# Reading an antibody interface with an Imm33 domain

The target is a bacterial protein, Immunity protein Imm33 domain-containing protein.

Target sequence: MINNSDFGGFIVSNNILEGKPIRYTFRDQSSIPQLNGWNLLSIEDDEEYLSDAANFKILGADSIYEIAPVMLEIFEAPYGTDLCWLYEEGVHVGFYDLIEERETTIEEILSSAK

Starting antibody Fv, numbered sequentially along each chain: VH: QVQLQESGPGLVKPSETLSLTCTVSGFTNDVYLDHWVRQAPGKGLEWLGVIDSDGTTKYNTPFTSRLTISVDTSKNQFSLKLSSVTAADTAVYYCARLGLLYQIHWGQGTLVTVSS VL: EIVLTQSPDFQSVTPKEKVTITCRASQSVESYLHWYQQKPDQSPKLLIKHISRLASGIPSRFSGSGSGTDFTLTINSLEAEDAATYYCQQDDGGRLTFGQGTKLEIK

Computed backbone of the complex, before any changes:
């Protein structure tokens, strides 16, 4: 069941749920009202994988907290936000902004000055 | 592989009700939107309305008094009824389902002719 | 209600040329602008979603750009199979609006 209206549902690749690293995170406004617009993709999610909706799940904030708590820190980021996850030694250390083409911070991600 | 198929009469008399059903196969997600779109011969695409998996509808303003969209989730179908048709309602009618990641699946379309 | 106005209505073009089709919205449209291709007697086919993202299986010669009220579909090196009618489309919470269409023919 999709979460309540405070957060709504995140779209998450099954590859991520099976343990693959998160690589891409972007926010598009959804015409499906239960969704909050956030998408989490793995580097393993090639074009064929992305073309099949069965490869994705909808997660609420409680489930996101368990696998990607930083998504709750950037939840309020504007639609159009498009990020690549950066890792050091298998640990998430930051984001690369794919629109501005530079490393970014949570503070900058939350800015409405896009 | 997701497939959508429109079915219904291809000929409807003026003043009667146009009725179409879209049958969906190969789709397993519980969250989606179902659209009806039509295209008069030689003309552009015209959105008619949408229904979500919970049965909530939105209709294009000119059609609000004549249009009913409904779902039968047990048969994986959604339907269109357009009352009081005239020749202006002659068109190819498409059903479409919008899923996650803005993946949209279209039916092949069915021509409905309104003629005496 | 939003109105999408495309330009041009019709264009006859030579293969390998760059083609640009514009879509102007009557009010600001954020990331909810999409592009469709439709060939004769076929269903519409999604080309570009959310202004600039290629839909699955779409060749890289197609691209989209724009913001606010002004949007552009570009075909960088036209191929004969690209002869079709192109529509911009806005999706506002499930309400769809289509532009009037731009027909491309190949010389």
């Amino acid at each position: 069941m999709i979460n309540n209206s405070d957060f709504g549902g995140f779209i998450v690749s099954n590859n991520i749920l099976e343990g693959k690293p998160i690589r891409y995170t972007f926010r598009d406004q959804s015409s499906i009202p239960q969704l909050n617009g956030w998408n989490l993709l793995s580097i393993e999610d090639d074009e064929e994988y992305l073309s099949d909706a069965a490869n994705f799940k909808i997660l609420g904030a409680d489930s996101i907290y368990e696998i990607a708590p930083v998504m709750l820190e950037i939840f309020e980021a504007p639609y159009g936000t498009d990020l690549c996850w950066l890792y050091e030694e298998g640990v998430h250390v930051g984001f690369y902004d794919l629109i501005e083409e530079r490393e970014t911070t949570i503070e900058e991600i939350l800015s409405s000055a896009k | 592989q997701v497939q959508l198929q429109e079915s219904g009469p291809g000929l409807v008399k003026p003043s009667e009700t146009l009725s179409l059903t879209c049958t969906v196969s190969g789709f397993t997600n519980d969250v989606y939107l179902d659209h009806w779109v039509r295209q008069a011969p030689g003309k552009g695409l015209e959105w008619l309305g949408v229904i979500d998996s919970d049965g909530t509808t939105k209709y294009n303003t000119p059609f609000t008094s004549r249009l009913t969209i409904s779902v039968d989730t047990s048969k994986n179908q959604f339907s269109l009824k357009l009352s009081s048709v005239t020749a202006a309602d002659t068109a190819v009618y498409y059903c479409a389902r919008l899923g996650l990641l803005y993946q949209i699946h279209w039916g092949q379309g069915t021509l409905v002719t309104v003629s005496s | 209600e939003i109105v999408l106005t495309q330009s041009p209505d019709f264009q006859s073009v030579t293969p390998k040329e760059k083609v640009t089709i514009t879509c102007r919205a009557s009010q600001s449209v954020e990331s909810y602008l999409h592009w469709y291709q439709q060939k004769p007697d076929q269903s519409p086919k999604l080309l570009i979603k959310h202004i600039s993202r290629l839909a699955s299986g779409i060749p890289s010669r197609f691209s989209g750009s724009g913001s606010g009220t002004d949007f552009t579909l570009t075909i960088n090196s036209l191929e004969a199979e690209d002869a079709a009618t192109y529509y911009c489309q806005q999706d506002d919470g499930g309400r769809l609006t289509f532009g009037q269409g731009t027909k491309l023919e190949i010389k």

Nothing here is measured in a laboratory: all structures and binding outcomes are computed predictions.

## The heavy-chain loops and CDR-L2

Round 1 makes the heavy-chain replacement L100->F in CDR-H3, where the leucine rests against target I11 and I58. Would this hurt the binder's grip?

Result: Yes, it is predicted to weaken binding, so the starting design remains the baseline, the best design so far. The phenylalanine cannot be placed reliably. Its rigid ring may fit these isoleucines less well than leucine does.

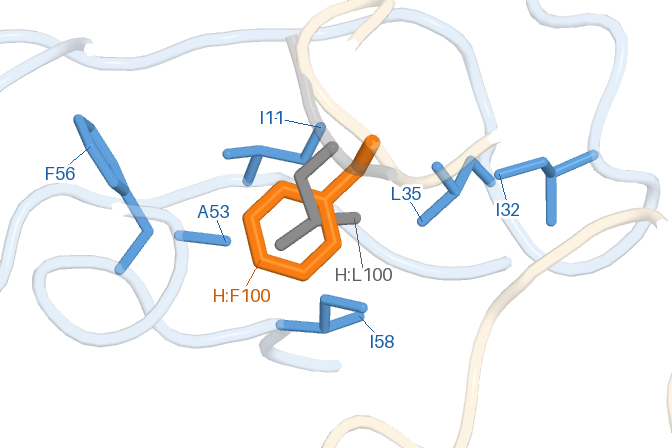
Heavy-chain L100->F near target I11 and I58, with the old side chain gray, the new one orange and target residues blue. Throughout, dashed lines are the polar contacts of just the one model drawn; some don't hold up in repeat predictions, and the text doesn't count them.

Round 2 tries light-chain S52->R in CDR-L2, where the serine has no lasting contact with the target. Is this a worse binder than the baseline?

Result: No, it is predicted to bind better and becomes the baseline. The arginine hydrogen-bonds to the backbone of target G80, and light-chain S31 gains a bond to the backbone of target Q29. The longer side chain probably spans a gap that serine cannot.

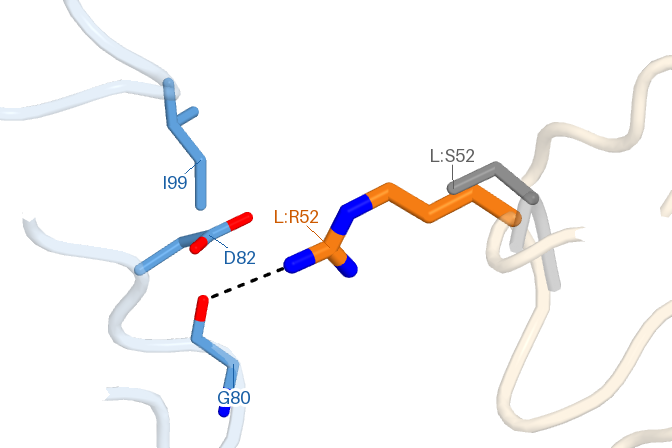
Light-chain S52->R with target G80, D82 and I99.

Round 3 makes heavy-chain L33->Y in CDR-H1, where the leucine lies against target S31 and I32. How would you rate this replacement?

Result: Very harmful, by prediction. The tyrosine's position is uncertain, but a large ring with a polar tip may crowd this target loop.

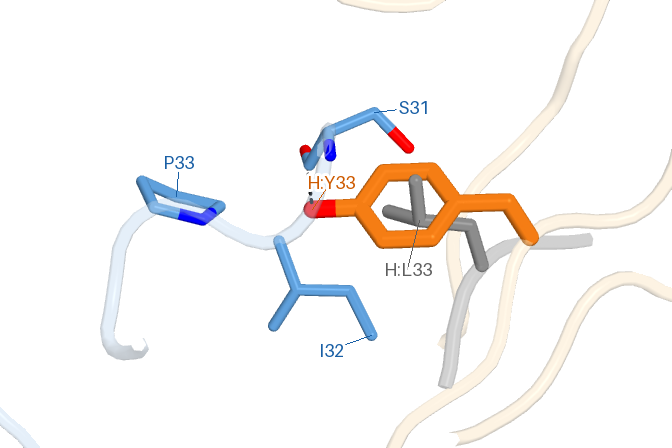
Heavy-chain L33->Y with target S31, I32 and P33.

Round 4 tries light-chain H50->R in CDR-L2, where the histidine sits against target D28. Compared with the baseline, has binding improved?

Result: No, predicted binding declines sharply, and no dependable arrangement emerges for the arginine. Although its charge complements aspartate, its long, flexible side chain may be a poor substitute for a flat ring.

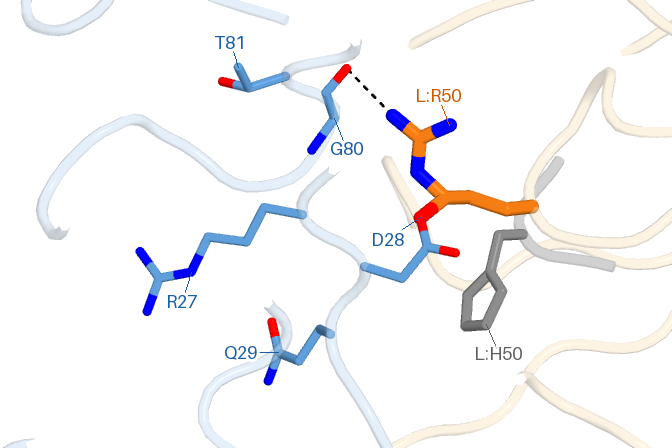
Light-chain H50->R with target R27, D28 and Q29.

Round 5 makes heavy-chain N29->R in CDR-H1, where the asparagine only grazes target A53 and F56. Is this likely to strengthen binding?

Result: No, it is expected to weaken it greatly. The arginine meets target A53 and hydrogen-bonds to the backbone of F56, while heavy-chain L101 loses contact with target N39. Arginine's length or charge may disturb the surrounding fit, though the contacts hardly explain so large a decline.

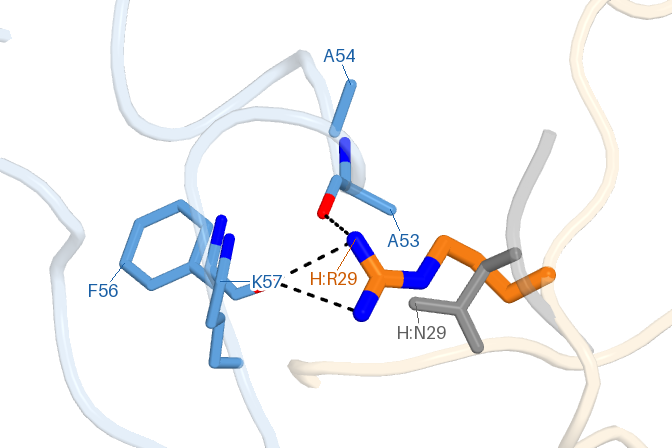
Heavy-chain N29->R with target A53, A54 and F56.

## Around target D28 and A53

Round 6 tries light-chain S31->N in CDR-L1, where the serine hydrogen-bonds to the backbone of target Q29. Would this loosen the binder's hold?

Result: No, it is predicted to improve it, and the replacement joins the baseline. The asparagine keeps that bond, adds one to target D28 and leans on target Y79. Light-chain H50 gains a hydrogen bond to the target's Q29 backbone, while light-chain Y32 and the backbone of light-chain G94 gain bonds to target S31. The amide, with more reach and more bonding groups than a hydroxyl, appears well matched to this loop.

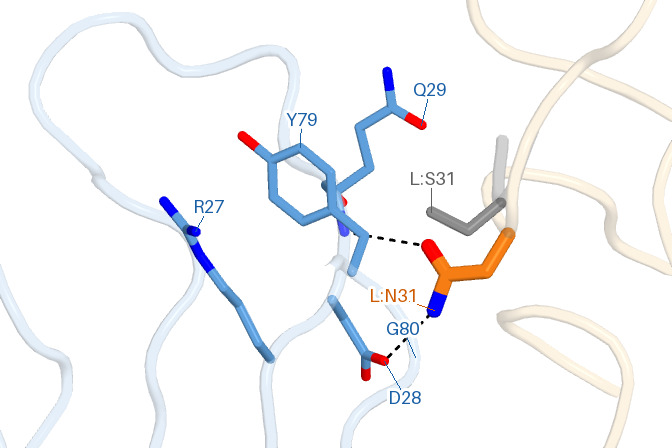
Light-chain S31->N with target D28, Q29 and Y79.

Round 7 makes light-chain N31->Q, lengthening the side chain that engages target D28, Q29 and Y79 by one carbon. Is the binder now worse than the baseline?

Result: Yes, it is computed to bind worse. Glutamine still touches target Y79 but loses the hydrogen bonds, and light-chain Y32 loses contacts with target S30 and S31. The extra length probably carries the amide past its partners.

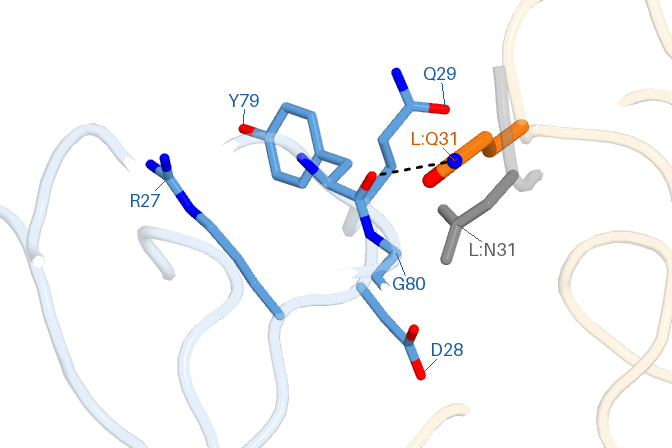
Light-chain N31->Q with target D28, Q29 and Y79.

Round 8 tries heavy-chain N29->H, at the asparagine that brushes target A53 and F56. How would you rate its effect on binding?

Result: Most likely neutral, by prediction, so the baseline keeps asparagine. Like arginine, histidine touches target A53 and bonds to the F56 backbone, but without a loss elsewhere. Its compact ring may be easier to accommodate, yet the added contacts bring no evident gain.

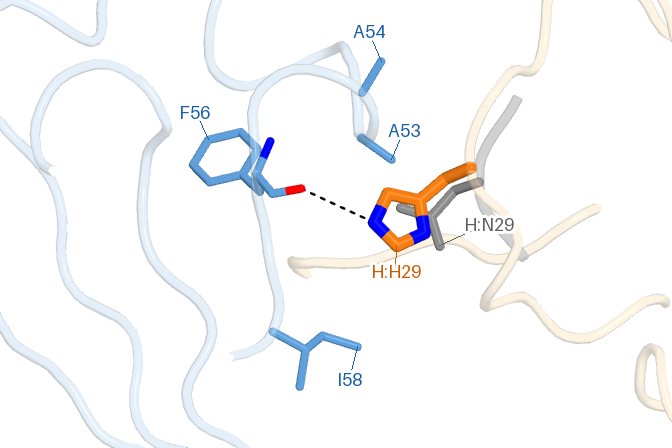
Heavy-chain N29->H with target A53, F56 and I58.

Round 9 makes light-chain R53->Y in CDR-L2. The arginine lies against target F26 and D28 and forms salt bridges with D28 and D82. Does binding improve on the baseline?

Result: No, modelled binding falls steeply. Tyrosine offers only a hydrogen bond to target D82. Removing the positive charge between these aspartates is the likely cost.

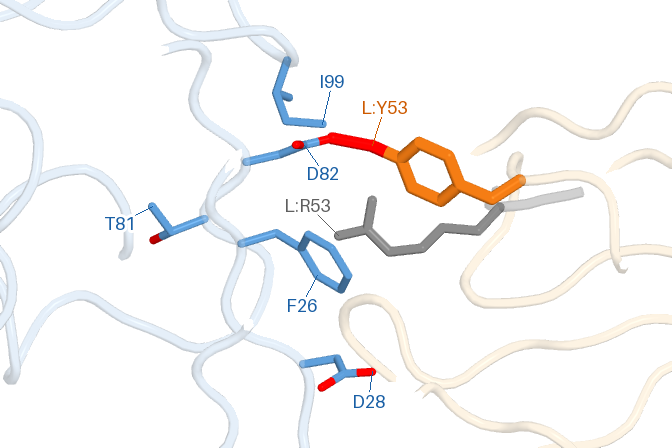
Light-chain R53->Y with target F26, D28 and D82.

Round 10 tries light-chain N31->L, at the asparagine that bonds to target D28 and Q29 and touches Y79. Is stronger binding likely?

Result: No, much weaker binding is predicted. Leucine settles against target Y79 and G80, and light-chain Y32 loses its hold on target S31. Leucine is close to asparagine in size but its side chain cannot hydrogen-bond, which suggests that filling this space is not enough.

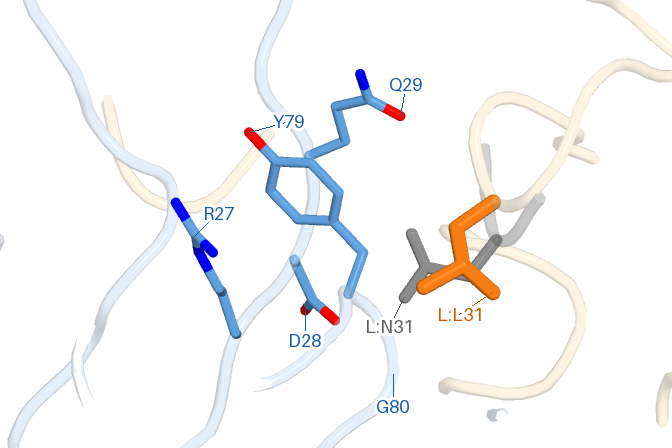
Light-chain N31->L with target D28, Q29, Y79 and G80.

Round 11 makes light-chain R53->Q, putting an amide where arginine pairs with target D28 and D82. Would this hurt the grip?

Result: Yes, binding is expected to weaken. Glutamine hydrogen-bonds to target D28 but, like tyrosine, cannot form salt bridges, again pointing to charge. Light-chain Y32 gains a bond to the target's S30 backbone, while light-chain N31, R52 and G94 lose contacts with target Y79, I99 and S31, respectively.

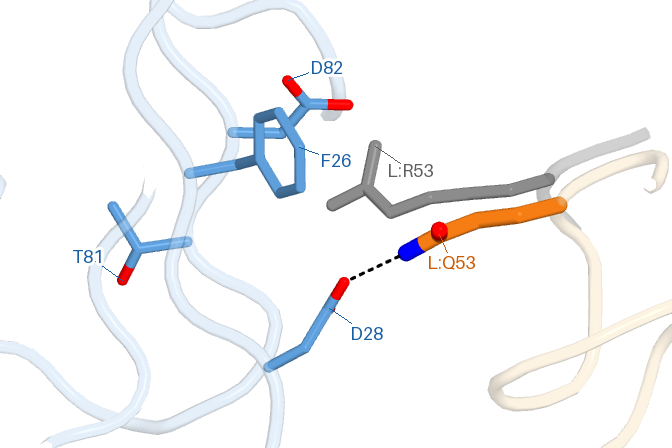
Light-chain R53->Q with target F26, D28 and D82.

## CDR-L3 and the edge of CDR-H1

Round 12 tries light-chain G94->Y in CDR-L3, where the glycine backbone hydrogen-bonds to target S31. Does this leave a worse binder than the baseline?

Result: Yes, it is predicted to bind worse. Tyrosine reaches target P33, but the backbone bond disappears, as do some contacts between light-chain Y32 and target S31. Glycine may permit a loop shape or close approach that a bulky residue prevents.

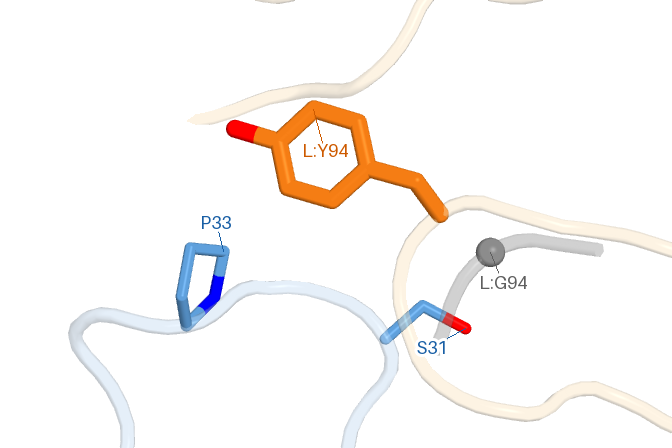
Light-chain G94->Y with target S31 and P33.

Round 13 makes heavy-chain T28->M in CDR-H1, where the threonine just skims target A54. How does this replacement rate?

Result: Neutral, the prediction suggests, and it is not kept. Methionine also only skims target A54, although heavy-chain N29 gains a bond to the target's A53 backbone. The position is probably too peripheral to matter much.

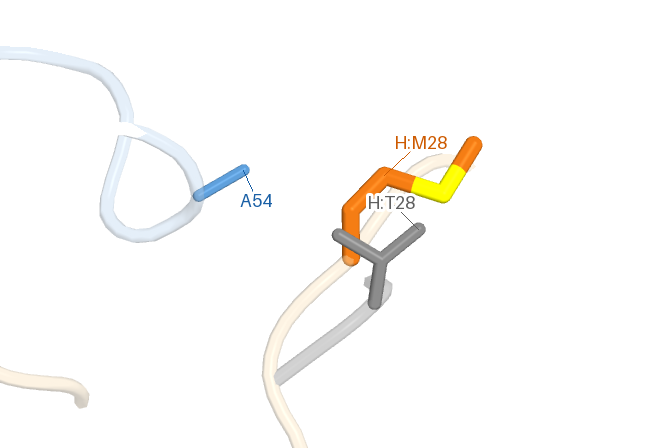
Heavy-chain T28->M with target A54.

Round 14 tries light-chain D91->I in CDR-L3, where the aspartate hydrogen-bonds to target S31. Relative to the baseline, is binding improved?

Result: No, computed binding declines greatly. Where the isoleucine would sit is unclear, but its nonpolar side chain cannot accept a hydrogen bond, so the target's serine presumably loses a partner.

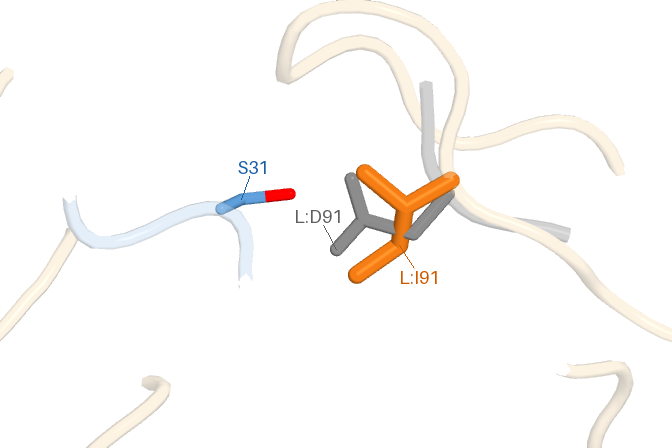
Light-chain D91->I with target S31, the variant overlaid on the earlier design's pose.

## CDR-L1 and CDR-L2

Round 15 makes light-chain N31->G, removing the side chain at the position that meets target D28, Q29 and Y79. Is this likely to tighten binding?

Result: No, it is predicted to weaken it. Glycine makes no persistent target contact, and light-chain Y32 again loses its contacts with target S31. Together with serine, glutamine and leucine, this suggests that both asparagine's length and its polarity matter.

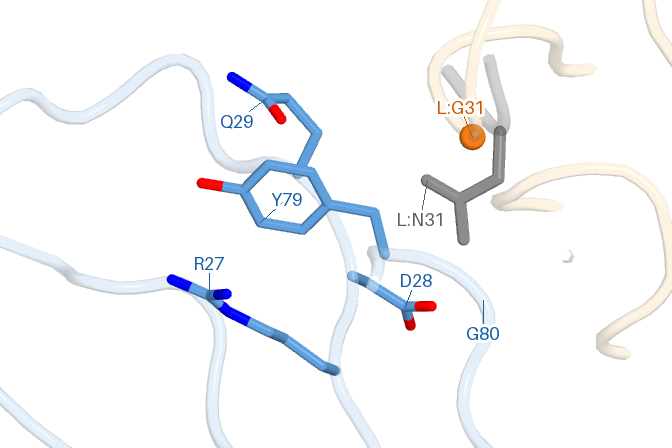
Light-chain N31->G with target D28, Q29 and Y79.

Round 16 tries light-chain H50->Y. The histidine rests on target D28 and bonds to the backbone of Q29. Would the grip suffer?

Result: No, predicted binding holds steady, and the baseline keeps histidine. Tyrosine makes the same contacts, although light-chain N31 loses its bond to target Q29 and light-chain Y32 no longer presses against target S31. Given the arginine outcome, a flat ring that can hydrogen-bond seems to suit this position.

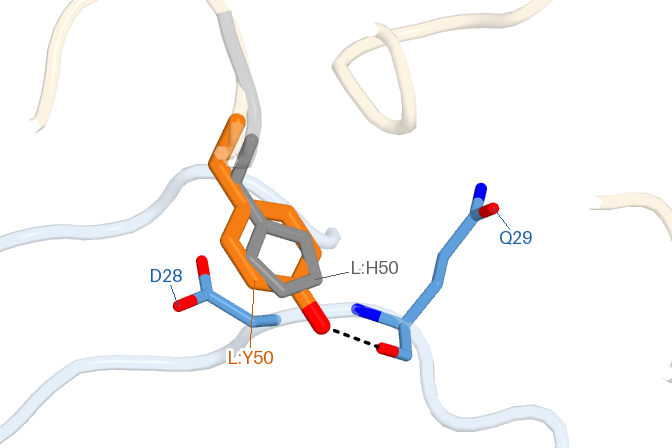
Light-chain H50->Y with target D28 and Q29.

Round 17 makes light-chain Y32->S in CDR-L1. The tyrosine covers target Q29, S30 and S31, bonding to both the backbone and side chain of S31. Is this a worse binder than the baseline?

Result: No, it is predicted to bind far better and becomes the baseline. Serine touches only target Q29. Light-chain G94 loses its bond to target S31, while heavy-chain N29 gains one to the target's A53 backbone, as it does in the neutral round 13. These contacts do not explain the gain, though the smaller residue may relieve crowding.

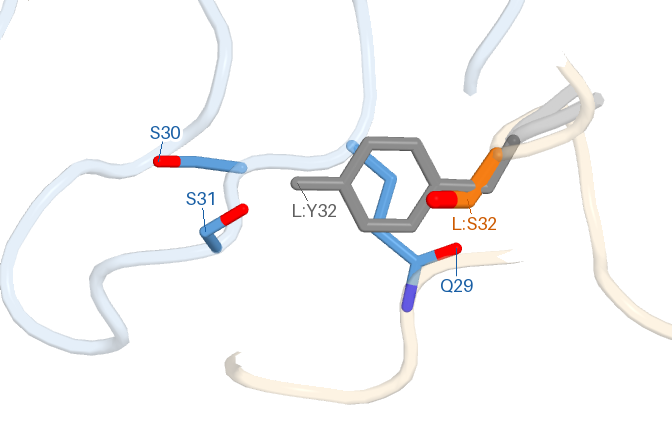
Light-chain Y32->S with target Q29, S30 and S31.

Round 18 tries light-chain S56->K in CDR-L2, where the serine scarcely reaches target E47 and S51. How would you rate this one?

Result: Most likely neutral for predicted binding, so serine stays. Lysine lies along target E47 and S51, hydrogen-bonds to S51 and forms a salt bridge with E48. The cost of shedding water and immobilizing a flexible side chain may offset these contacts.

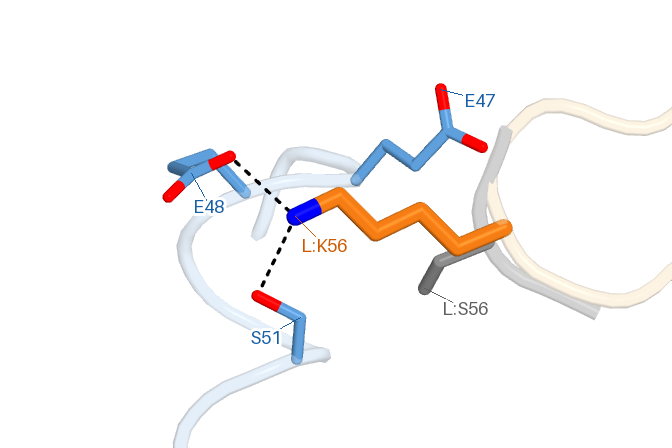
Light-chain S56->K with target E47, E48 and S51.

## The whole interface

The best design is the round 17 variant, which carries light-chain S52->R, S31->N and Y32->S and is predicted to bind far better than the start.

Final sequence: VH: QVQLQESGPGLVKPSETLSLTCTVSGFTNDVYLDHWVRQAPGKGLEWLGVIDSDGTTKYNTPFTSRLTISVDTSKNQFSLKLSSVTAADTAVYYCARLGLLYQIHWGQGTLVTVSS VL: EIVLTQSPDFQSVTPKEKVTITCRASQSVENSLHWYQQKPDQSPKLLIKHIRRLASGIPSRFSGSGSGTDFTLTINSLEAEDAATYYCQQDDGGRLTFGQGTKLEIK

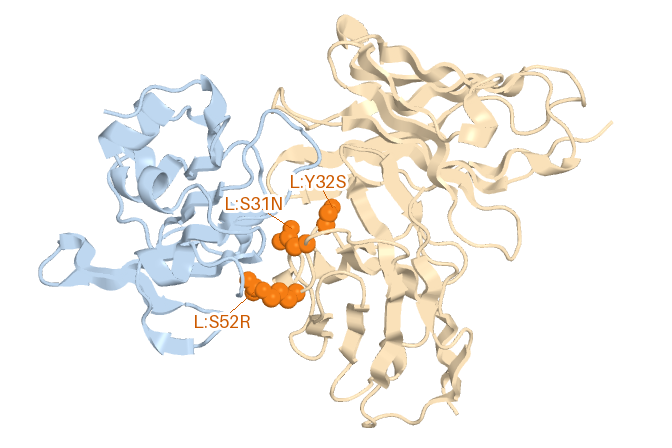
The final complex, with the target pale blue, the binder pale orange and side chains that differ from the start as orange spheres.

On the light chain, the predictions favor well-placed polar groups around target D28, Q29 and D82: a short amide at 31, a hydrogen-bonding ring at 50, and arginines at 52 for reach and 53 for salt bridges. Near target S31, they favor light-chain serine over tyrosine at 32, with aspartate at 91 and glycine at 94.

On the heavy chain, they favor leucine at 33 against target S31 and I32, and at 100 against target I11. Heavy-chain V31, L101 and Q103 also contribute contacts, though no round varies them.

The predictions argue against the larger aromatics tried at heavy-chain 33 and 100 and light-chain 94, and against arginine at heavy-chain 29 or light-chain 50. They also disfavor giving up the polar groups of light-chain N31, R53 and D91. Longer side chains at heavy-chain 28 and light-chain 56 bring no predicted benefit, so this target appears to reward a good fit at its central loop more than extra contacts at the edges.